Binder design against an EFTu-like protein from Actinoallomurus

The target was a translation elongation factor EFTu-like domain-containing protein from Actinoallomurus, possibly a single domain of it.

Target sequence: MSTHDFHFVVERVFGIAGRGTVAVGTLVSGQVTSGDTVCLHTDAGIVRVDDVWVELTGAGTDRLALLFRGLTKEDLLPGTIVRSCRD

Starting minibinder, the first parent: SSAEERREFAREVKELVEENKEAVLKAMDEEFPDDQDLEDITEEQLRRFLRKVFGDALEALLSGERSPDELFTRFLVIIALKRDGSFDEFFNQ

The predicted pose of the binder on its target:
């Protein structure tokens, strides 16, 4: 039984030239900290992404805005699940 | 720690935006046309906007080891959220 399980659902994606790709979505469970490594669950498989940044947290809500410096907007689709990387 | 410093910076920016919400939203309408793609917004536009809204507080906010790039990126995110109608989900008043 896992005691820490980050689970975030991507709802919107936009690119910022020269800075990366932003995902806005809903935090379902767990937590994430700037600098963390996370795993994207995509149709093509699980993709490990380092150095995720938390740009904004919701004002009393479960919304987050995450920055992925190594991704393009084509790498992230609405509906993508972002989770802790597990062994 | 670097992660704690980044979180504190984010909190300070959030508080400044919340304290100046009306001026921030007005200046965004003036400086960033709705039809300008986020990818085409320049650092010069961002600097002009930040100076307009925060004036002297901008210098204090960037004192020490804080990167203008982090601030620029965060405000590009805020502009995107405003355009999407999601600003109030992230900024209370």
């Amino acid at each position: 039984m896992s005691t820490h399980d980050f689970h975030f659902v991507v709802e919107r994606v936009f690119g910022i030239a020269g800075r990366g790709t932003v995902a806005v979505g809903t935090l379902v469970s767990g937590q994430v900290t700037s600098g963390d490594t996370v795993c994207l669950h995509t149709d093509a498989g699980i993709v490990r992404v380092d150095d995720v940044w938390v740009e904004l947290t919701g004002a009393g809500t479960d919304r987050l805005a995450l920055l992925f410096r190594g991704l393009t907007k084509e790498d992230l689709l609405p509906g993508t699940i972002v989770r802790s990387c597990r062994d | 720690s670097s992660a704690e410093e980044r979180r504190e910076f984010a909190r300070e920016v959030k508080e400044l935006v919340e304290e100046n919400k009306e001026a921030v939203l007005k200046a965004m309408d003036e400086e960033f046309p709705d039809d300008q793609d986020l990818e085409d917004i320049t650092e010069e536009q961002l600097r002009r906007f930040l100076r307009k809204v925060f004036g002297d507080a901008l210098e204090a906010l960037l004192s020490g080891e804080r990167s203008p790039d982090e601030l620029f990126t965060r405000f590009l995110v805020i502009i995107a959220l405003k355009r999407d109608g999601s600003f109030d989900e992230f900024f209370n008043q």

All structures and outcomes here are computed predictions, not experimental measurements.

Design 1. Asp84Ser changed a residue in the binder's helix 4 that lay against target Arg12 and formed a salt bridge with it. With this substitution, predicted binding stayed about level. The short, neutral serine hardly reached Arg12, so the charge pair seemed dispensable. The parent was kept.

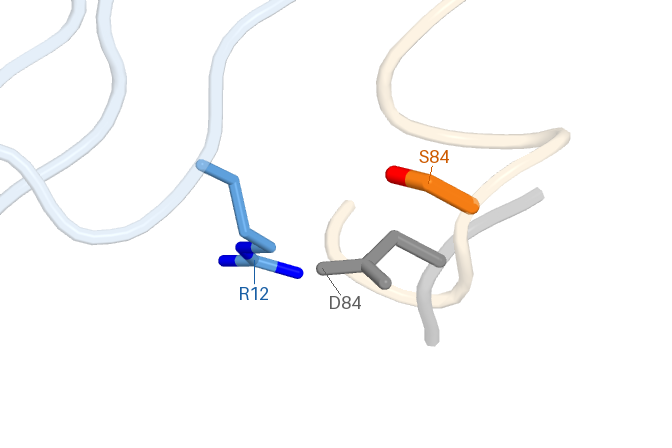
Asp84Ser beside target Arg12, with the old side chain in gray, the new one in orange and target residues in blue. Only one of the repeated predictions is pictured each time, with dashes for its possible hydrogen bonds; only those that persist from model to model count as bonds in the text.

Design 2. Glu39Gly and Phe90Ile were made together. Glu39, in a binder loop, had rested on target Ala17, while Phe90, in helix 5, had nestled among target Val24, Leu56, Thr57, Gly58, Arg63 and Leu64. Predicted affinity turned out lower, and the parent stayed. Gly39 only grazed Ala17, Ile90 only grazed Thr57, and binder Glu89 lost its backbone hydrogen bond to target Ala59. Isoleucine probably could not fill the space of the aromatic ring, though the glycine may have contributed.

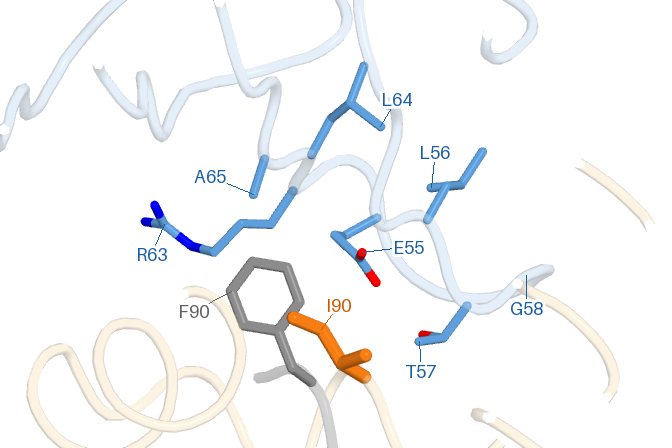
Phe90Ile with target residues including Leu56, Thr57, Gly58, Arg63 and Leu64.

Design 3. Leu38Arg was paired with Phe90Tyr. The binder's loop residue Leu38 had only brushed target Phe14, and Phe90 had occupied the site between target Val24, Leu56 and Arg63. The modelled binder bound far worse and was dropped. Its pose shifted: Arg38 found no stable partner, and Tyr90 hydrogen-bonded to target Glu11 while lying against Arg12, Val24 and Arg63. Binder Lys14 and Asp69 lost hydrogen bonds to target Thr57 and Arg19, respectively. A charge near Phe14 or the added hydroxyl could have upset the fit, but this pair alone could not distinguish them.

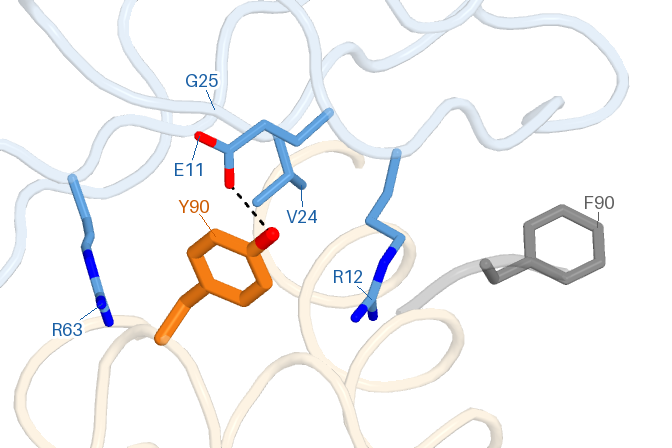
Phe90Tyr near target Glu11, Arg12, Val24 and Arg63, with the old binder laid onto the new pose.

Design 4. Lys14Leu replaced a helix 1 residue that had hydrogen-bonded to the backbone of target Thr57. The calculation suggested poorer binding, so the parent was retained. Leu14 settled against target Leu56, but binder Phe91 lost its own contact there, and binder Glu89 lost its bond to target Ala59. A leucine side chain cannot donate a hydrogen bond, and its new packing apparently did not repay these losses.

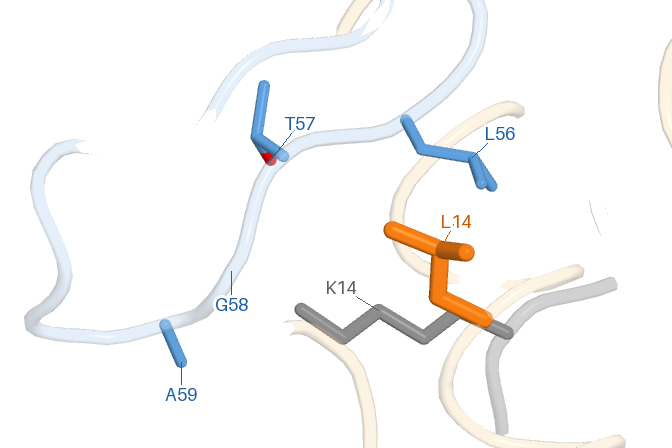
Lys14Leu with target Leu56, Thr57, Gly58 and Ala59.

Design 5. Phe72Asn was combined with Phe90Tyr. Phe72, in helix 4, had made only glancing contact with target Arg19, whereas Phe90 had packed broadly around target Leu56 and Arg63. Predicted binding held roughly steady, and the parent remained. Asn72 stayed peripheral. Tyr90 kept most of the ring's contacts and hydrogen-bonded to the backbone of target Leu64. Tyrosine could therefore fit here, which made Leu38Arg the likelier cause of the loss in design 3, although neither substitution was tested alone.

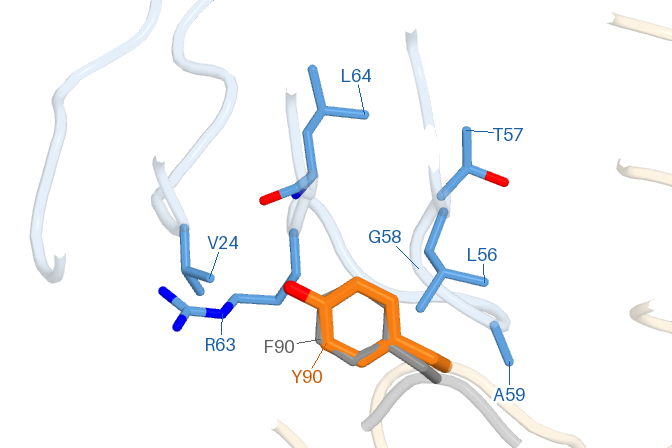
Phe90Tyr with target Val24, Leu56 to Ala59, Arg63 and Leu64.

Design 6. Phe72Asp put a negative charge where the binder's ring had skimmed target Arg19. Computed affinity was essentially unchanged, and the parent was kept. Asp72 also scarcely touched Arg19, probably being too short to pair with it. Elsewhere, binder Lys14 traded its hydrogen bond for packing on target Thr57 and Gly58, and binder Glu89 lost its bond to target Ala59, so these bonds were not indispensable.

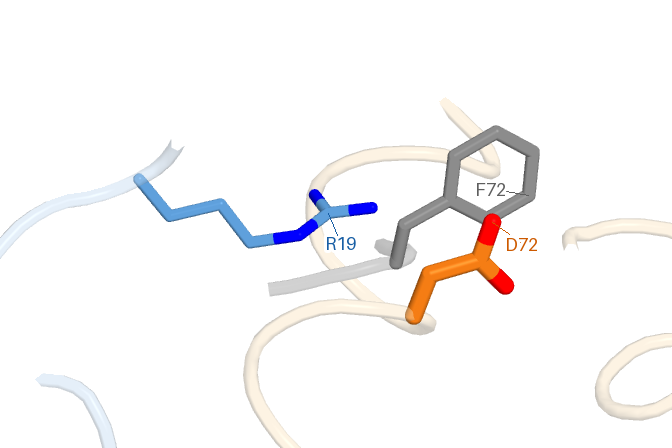
Phe72Asp beside target Arg19.

Design 7. Phe72Glu placed a longer acid at the same position on the fringe of target Arg19. The binder was predicted to bind about equally well, leaving the parent in place. Glu72 did form a salt bridge with Arg19. However, binder Glu43 and Asp69 already paired with that arginine, so another acid probably had little to add.

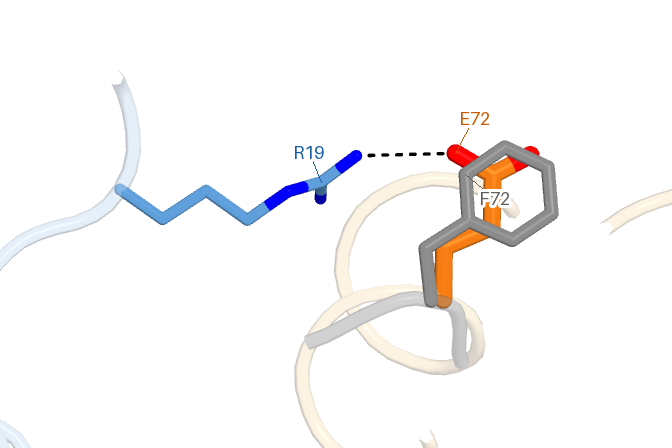
Phe72Glu beside target Arg19.

Design 8. Glu39Asp came with Arg74Phe. Glu39 had leaned on target Ala17, and Arg74, in helix 4, had held target Glu55 through a salt bridge and a hydrogen bond to its backbone. The model suggested much the same binding, and neither substitution was kept. Asp39 added a hydrogen bond to the Ala17 backbone, while Phe74 lay across target Glu55 and Leu56. Packing by the ring may have made up for the lost polar bonds, perhaps with help from Asp39.

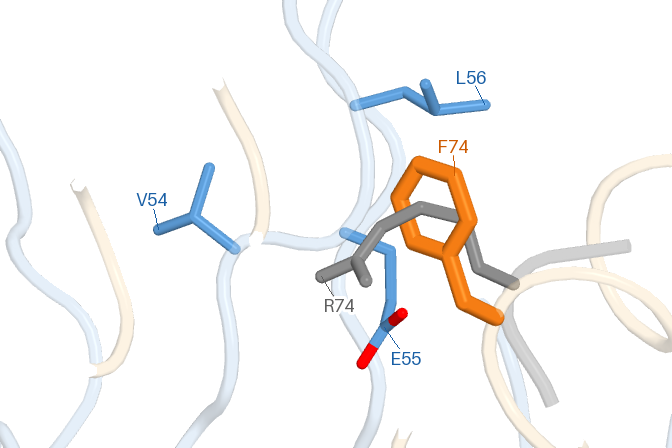
Arg74Phe with target Val54, Glu55 and Leu56.

Design 9. Glu39Asp was next paired with Glu70Ile. The binder's Glu39 had touched target Ala17, and its Glu70, in helix 4, had rested on target Trp53. Predicted binding stayed about where it was, and the parent carried on. Asp39 again bonded to the Ala17 backbone, and Ile70 kept the Trp53 contact. The tryptophan seemed to accept either an acidic or a hydrophobic neighbor.

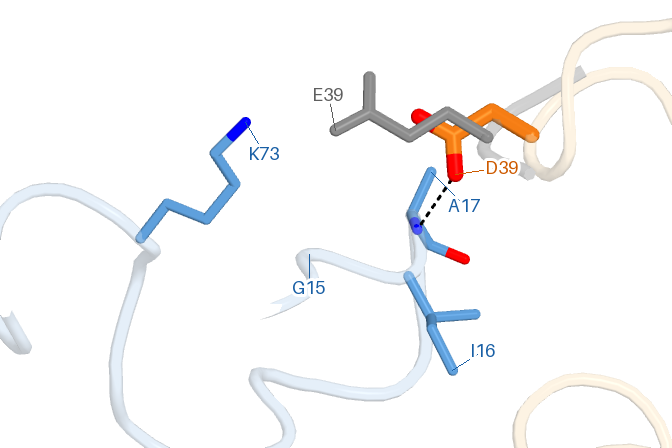
Glu39Asp with target Gly15, Ile16, Ala17 and Lys73.

Design 10. Val77Thr added a hydroxyl at a helix 4 position that had packed against Val22 and Glu55 on the target's strands. Modelled affinity came out about the same, so valine stayed. Thr77 touched target Phe14 and Val22, while binder Arg74 lost its salt bridge to target Glu55. Threonine has nearly the size and branched shape of valine, which likely preserved the fit.

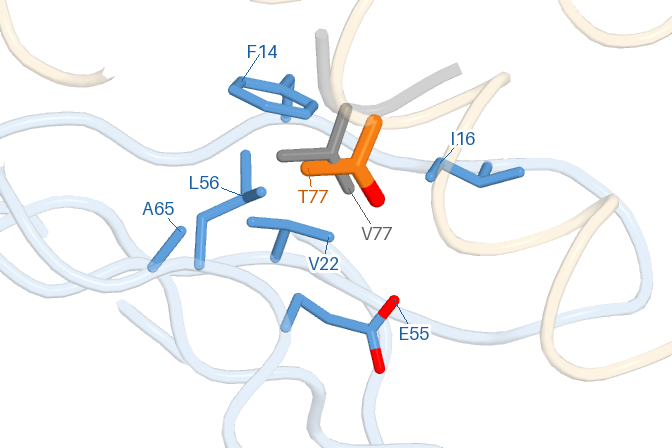
Val77Thr with target residues including Phe14, Val22 and Glu55.

Design 11. Glu39Gln accompanied Val77Tyr. Glu39 had lain beside target Ala17, and Val77 against target Val22 and Glu55. This binder was expected to bind worse and was set aside. Gln39 kept the Ala17 contact, whereas Tyr77 packed on target Ile16 and Val22 and no longer on Glu55. The ring was plausibly too bulky for a site that suited valine and threonine, though losing the charge at position 39 could also have mattered.

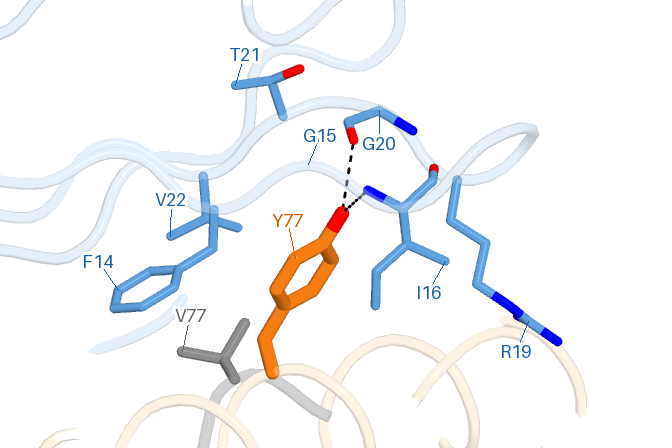
Val77Tyr with target residues including Phe14, Ile16, Arg19 and Val22.

Design 12. Val77Arg introduced a long, charged side chain where valine had met target Val22 and Glu55. The prediction pointed to far poorer binding, and the parent was retained. No reliable bound arrangement emerged, so there were no new contacts to interpret. Despite the nearby acidic Glu55, arginine was probably too large, and too costly to bury, in this mostly hydrophobic site.

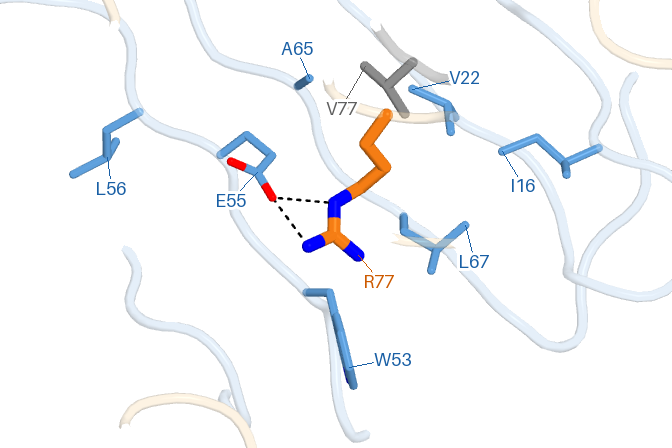
Val77Arg with target residues including Ile16, Val22, Glu55 and Leu56.

Design 13. Leu76Phe and Ala80Gly changed positions one turn apart in helix 4. Leu76 had packed against target Ile16 and Arg19, and Ala80 against target Phe14. Predicted binding went up, and this design became the parent. Phe76 kept the same partners, while Gly80 barely met Phe14. The flat ring may have covered Ile16 and Arg19 better, with glycine making room. The contacts alone did not explain the gain, and neither substitution could be credited separately.

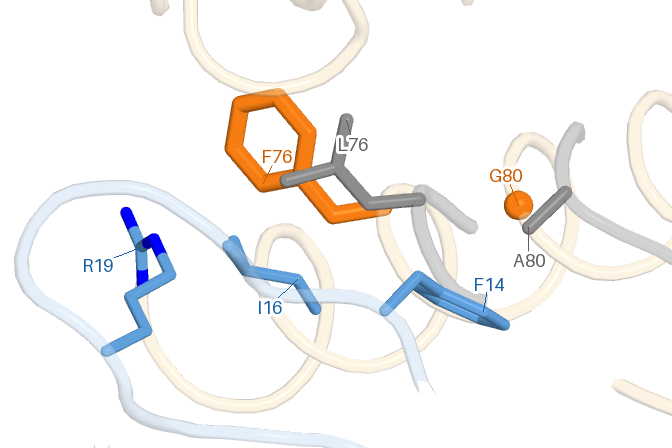
Leu76Phe and Ala80Gly with target Phe14, Ile16 and Arg19.

Design 14. Arg7Tyr and Arg74Gln were made in the new parent. Arg7, in helix 1, had just brushed target Thr33, and Arg74 had bonded to both the side chain and backbone of target Glu55. Computed affinity turned out lower, and both arginines were kept. Tyr7 had no lasting target contact, and Gln74 hardly reached Glu55. Unlike phenylalanine in design 8, glutamine gave up the polar bonds without supplying packing, a plausible cause, though Arg7Tyr may have shared in it.

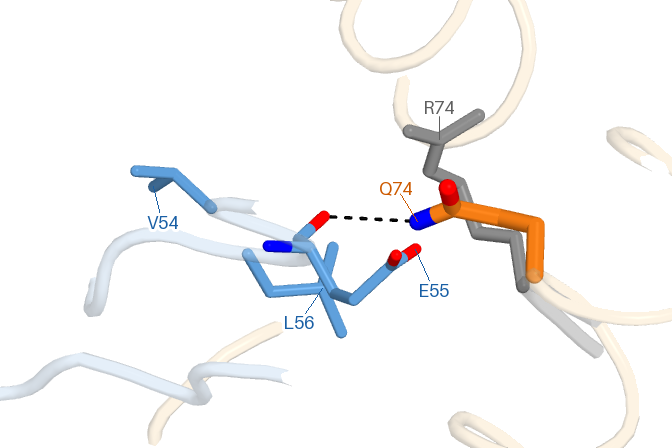
Arg74Gln with target Val54, Glu55 and Leu56.

Design 15. Arg6Gln removed the charge from a helix 1 residue that had lain on target Trp53. The binder was modelled to bind about as well as the parent, which stayed. Gln6 still rested on Trp53, and binder Val77 and Leu81 picked up contacts with target Ile16 and Phe14, respectively. Arginine can attract an aromatic ring through its charge, but simple packing seemed sufficient here.

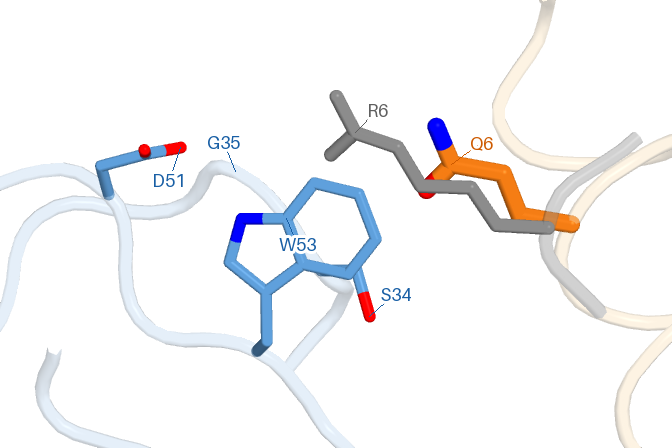
Arg6Gln with target Ser34, Gly35, Asp51 and Trp53.

Design 16. Glu89Asp shortened an acid in helix 5. In the parent, Glu89 had formed salt bridges with target Arg12 and Arg63 and a backbone hydrogen bond with target Ala59. The calculation suggested better binding, and the substitution was adopted. Asp89 kept the Arg63 and Ala59 interactions and added a backbone hydrogen bond with target Thr61, while both it and binder Ser86 let go of Arg12. The shorter side chain may have seated this helix more snugly against the target's loop.

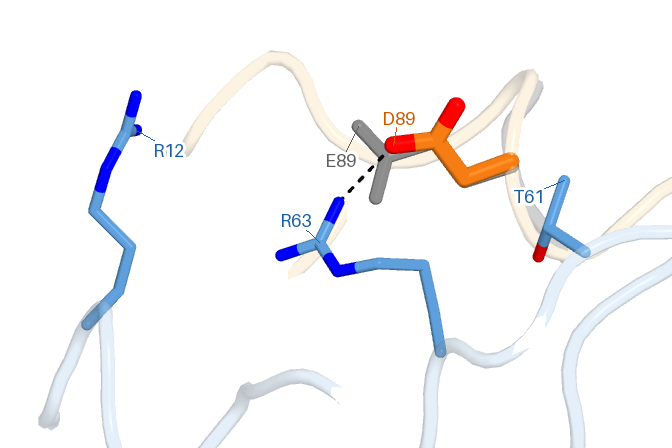
Glu89Asp with target Arg12, Thr61 and Arg63.

The best design overall was design 16, carrying Leu76Phe, Ala80Gly and Glu89Asp. It had a confidently modelled interface and was predicted to bind far better than the starting binder.

Final sequence: SSAEERREFAREVKELVEENKEAVLKAMDEEFPDDQDLEDITEEQLRRFLRKVFGDALEALLSGERSPDELFTRFFVIIGLKRDGSFDDFFNQ

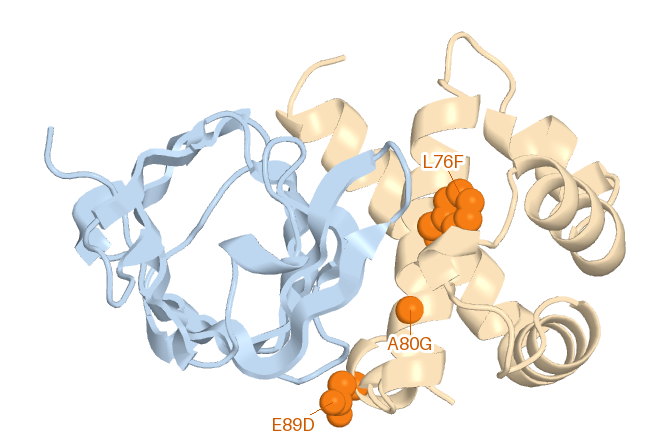
The whole final complex, with the target in pale blue, the binder in pale orange and the side chains that differ from the start as orange spheres.

For this target, the predictions favored a binder that covered the hydrophobic strand surface with helices 4 and 5. Binder position 77 needed a compact side chain, valine or threonine, against target Val22, flanked by binder Ile78 on target Leu56 and binder Leu81 on target Val24. Position 90 suited an aromatic ring between target Leu56 and Arg63. Phenylalanine at 76, over target Ile16 and Arg19, was favored together with glycine at 80.

Around this core, the models preferred aspartate at binder position 89 for target Arg63 and the neighboring loop, lysine over leucine at 14 for the target's Thr57 backbone, and a residue at 74 that engaged target Glu55 by charge or packing. Binder Glu43 and Asp69, never varied, paired with target Arg19. Positions 6, 70, 72 and 84 tolerated the changes tried, and an extra salt bridge or hydrogen bond did not guarantee a predicted gain.

The clearest things to avoid were arginine at binder position 77 and leucine at 14. Tyrosine at 77, isoleucine at 90, glutamine at 74 and arginine at 38 also appeared unfavorable in the predictions, though each was seen only alongside a second substitution.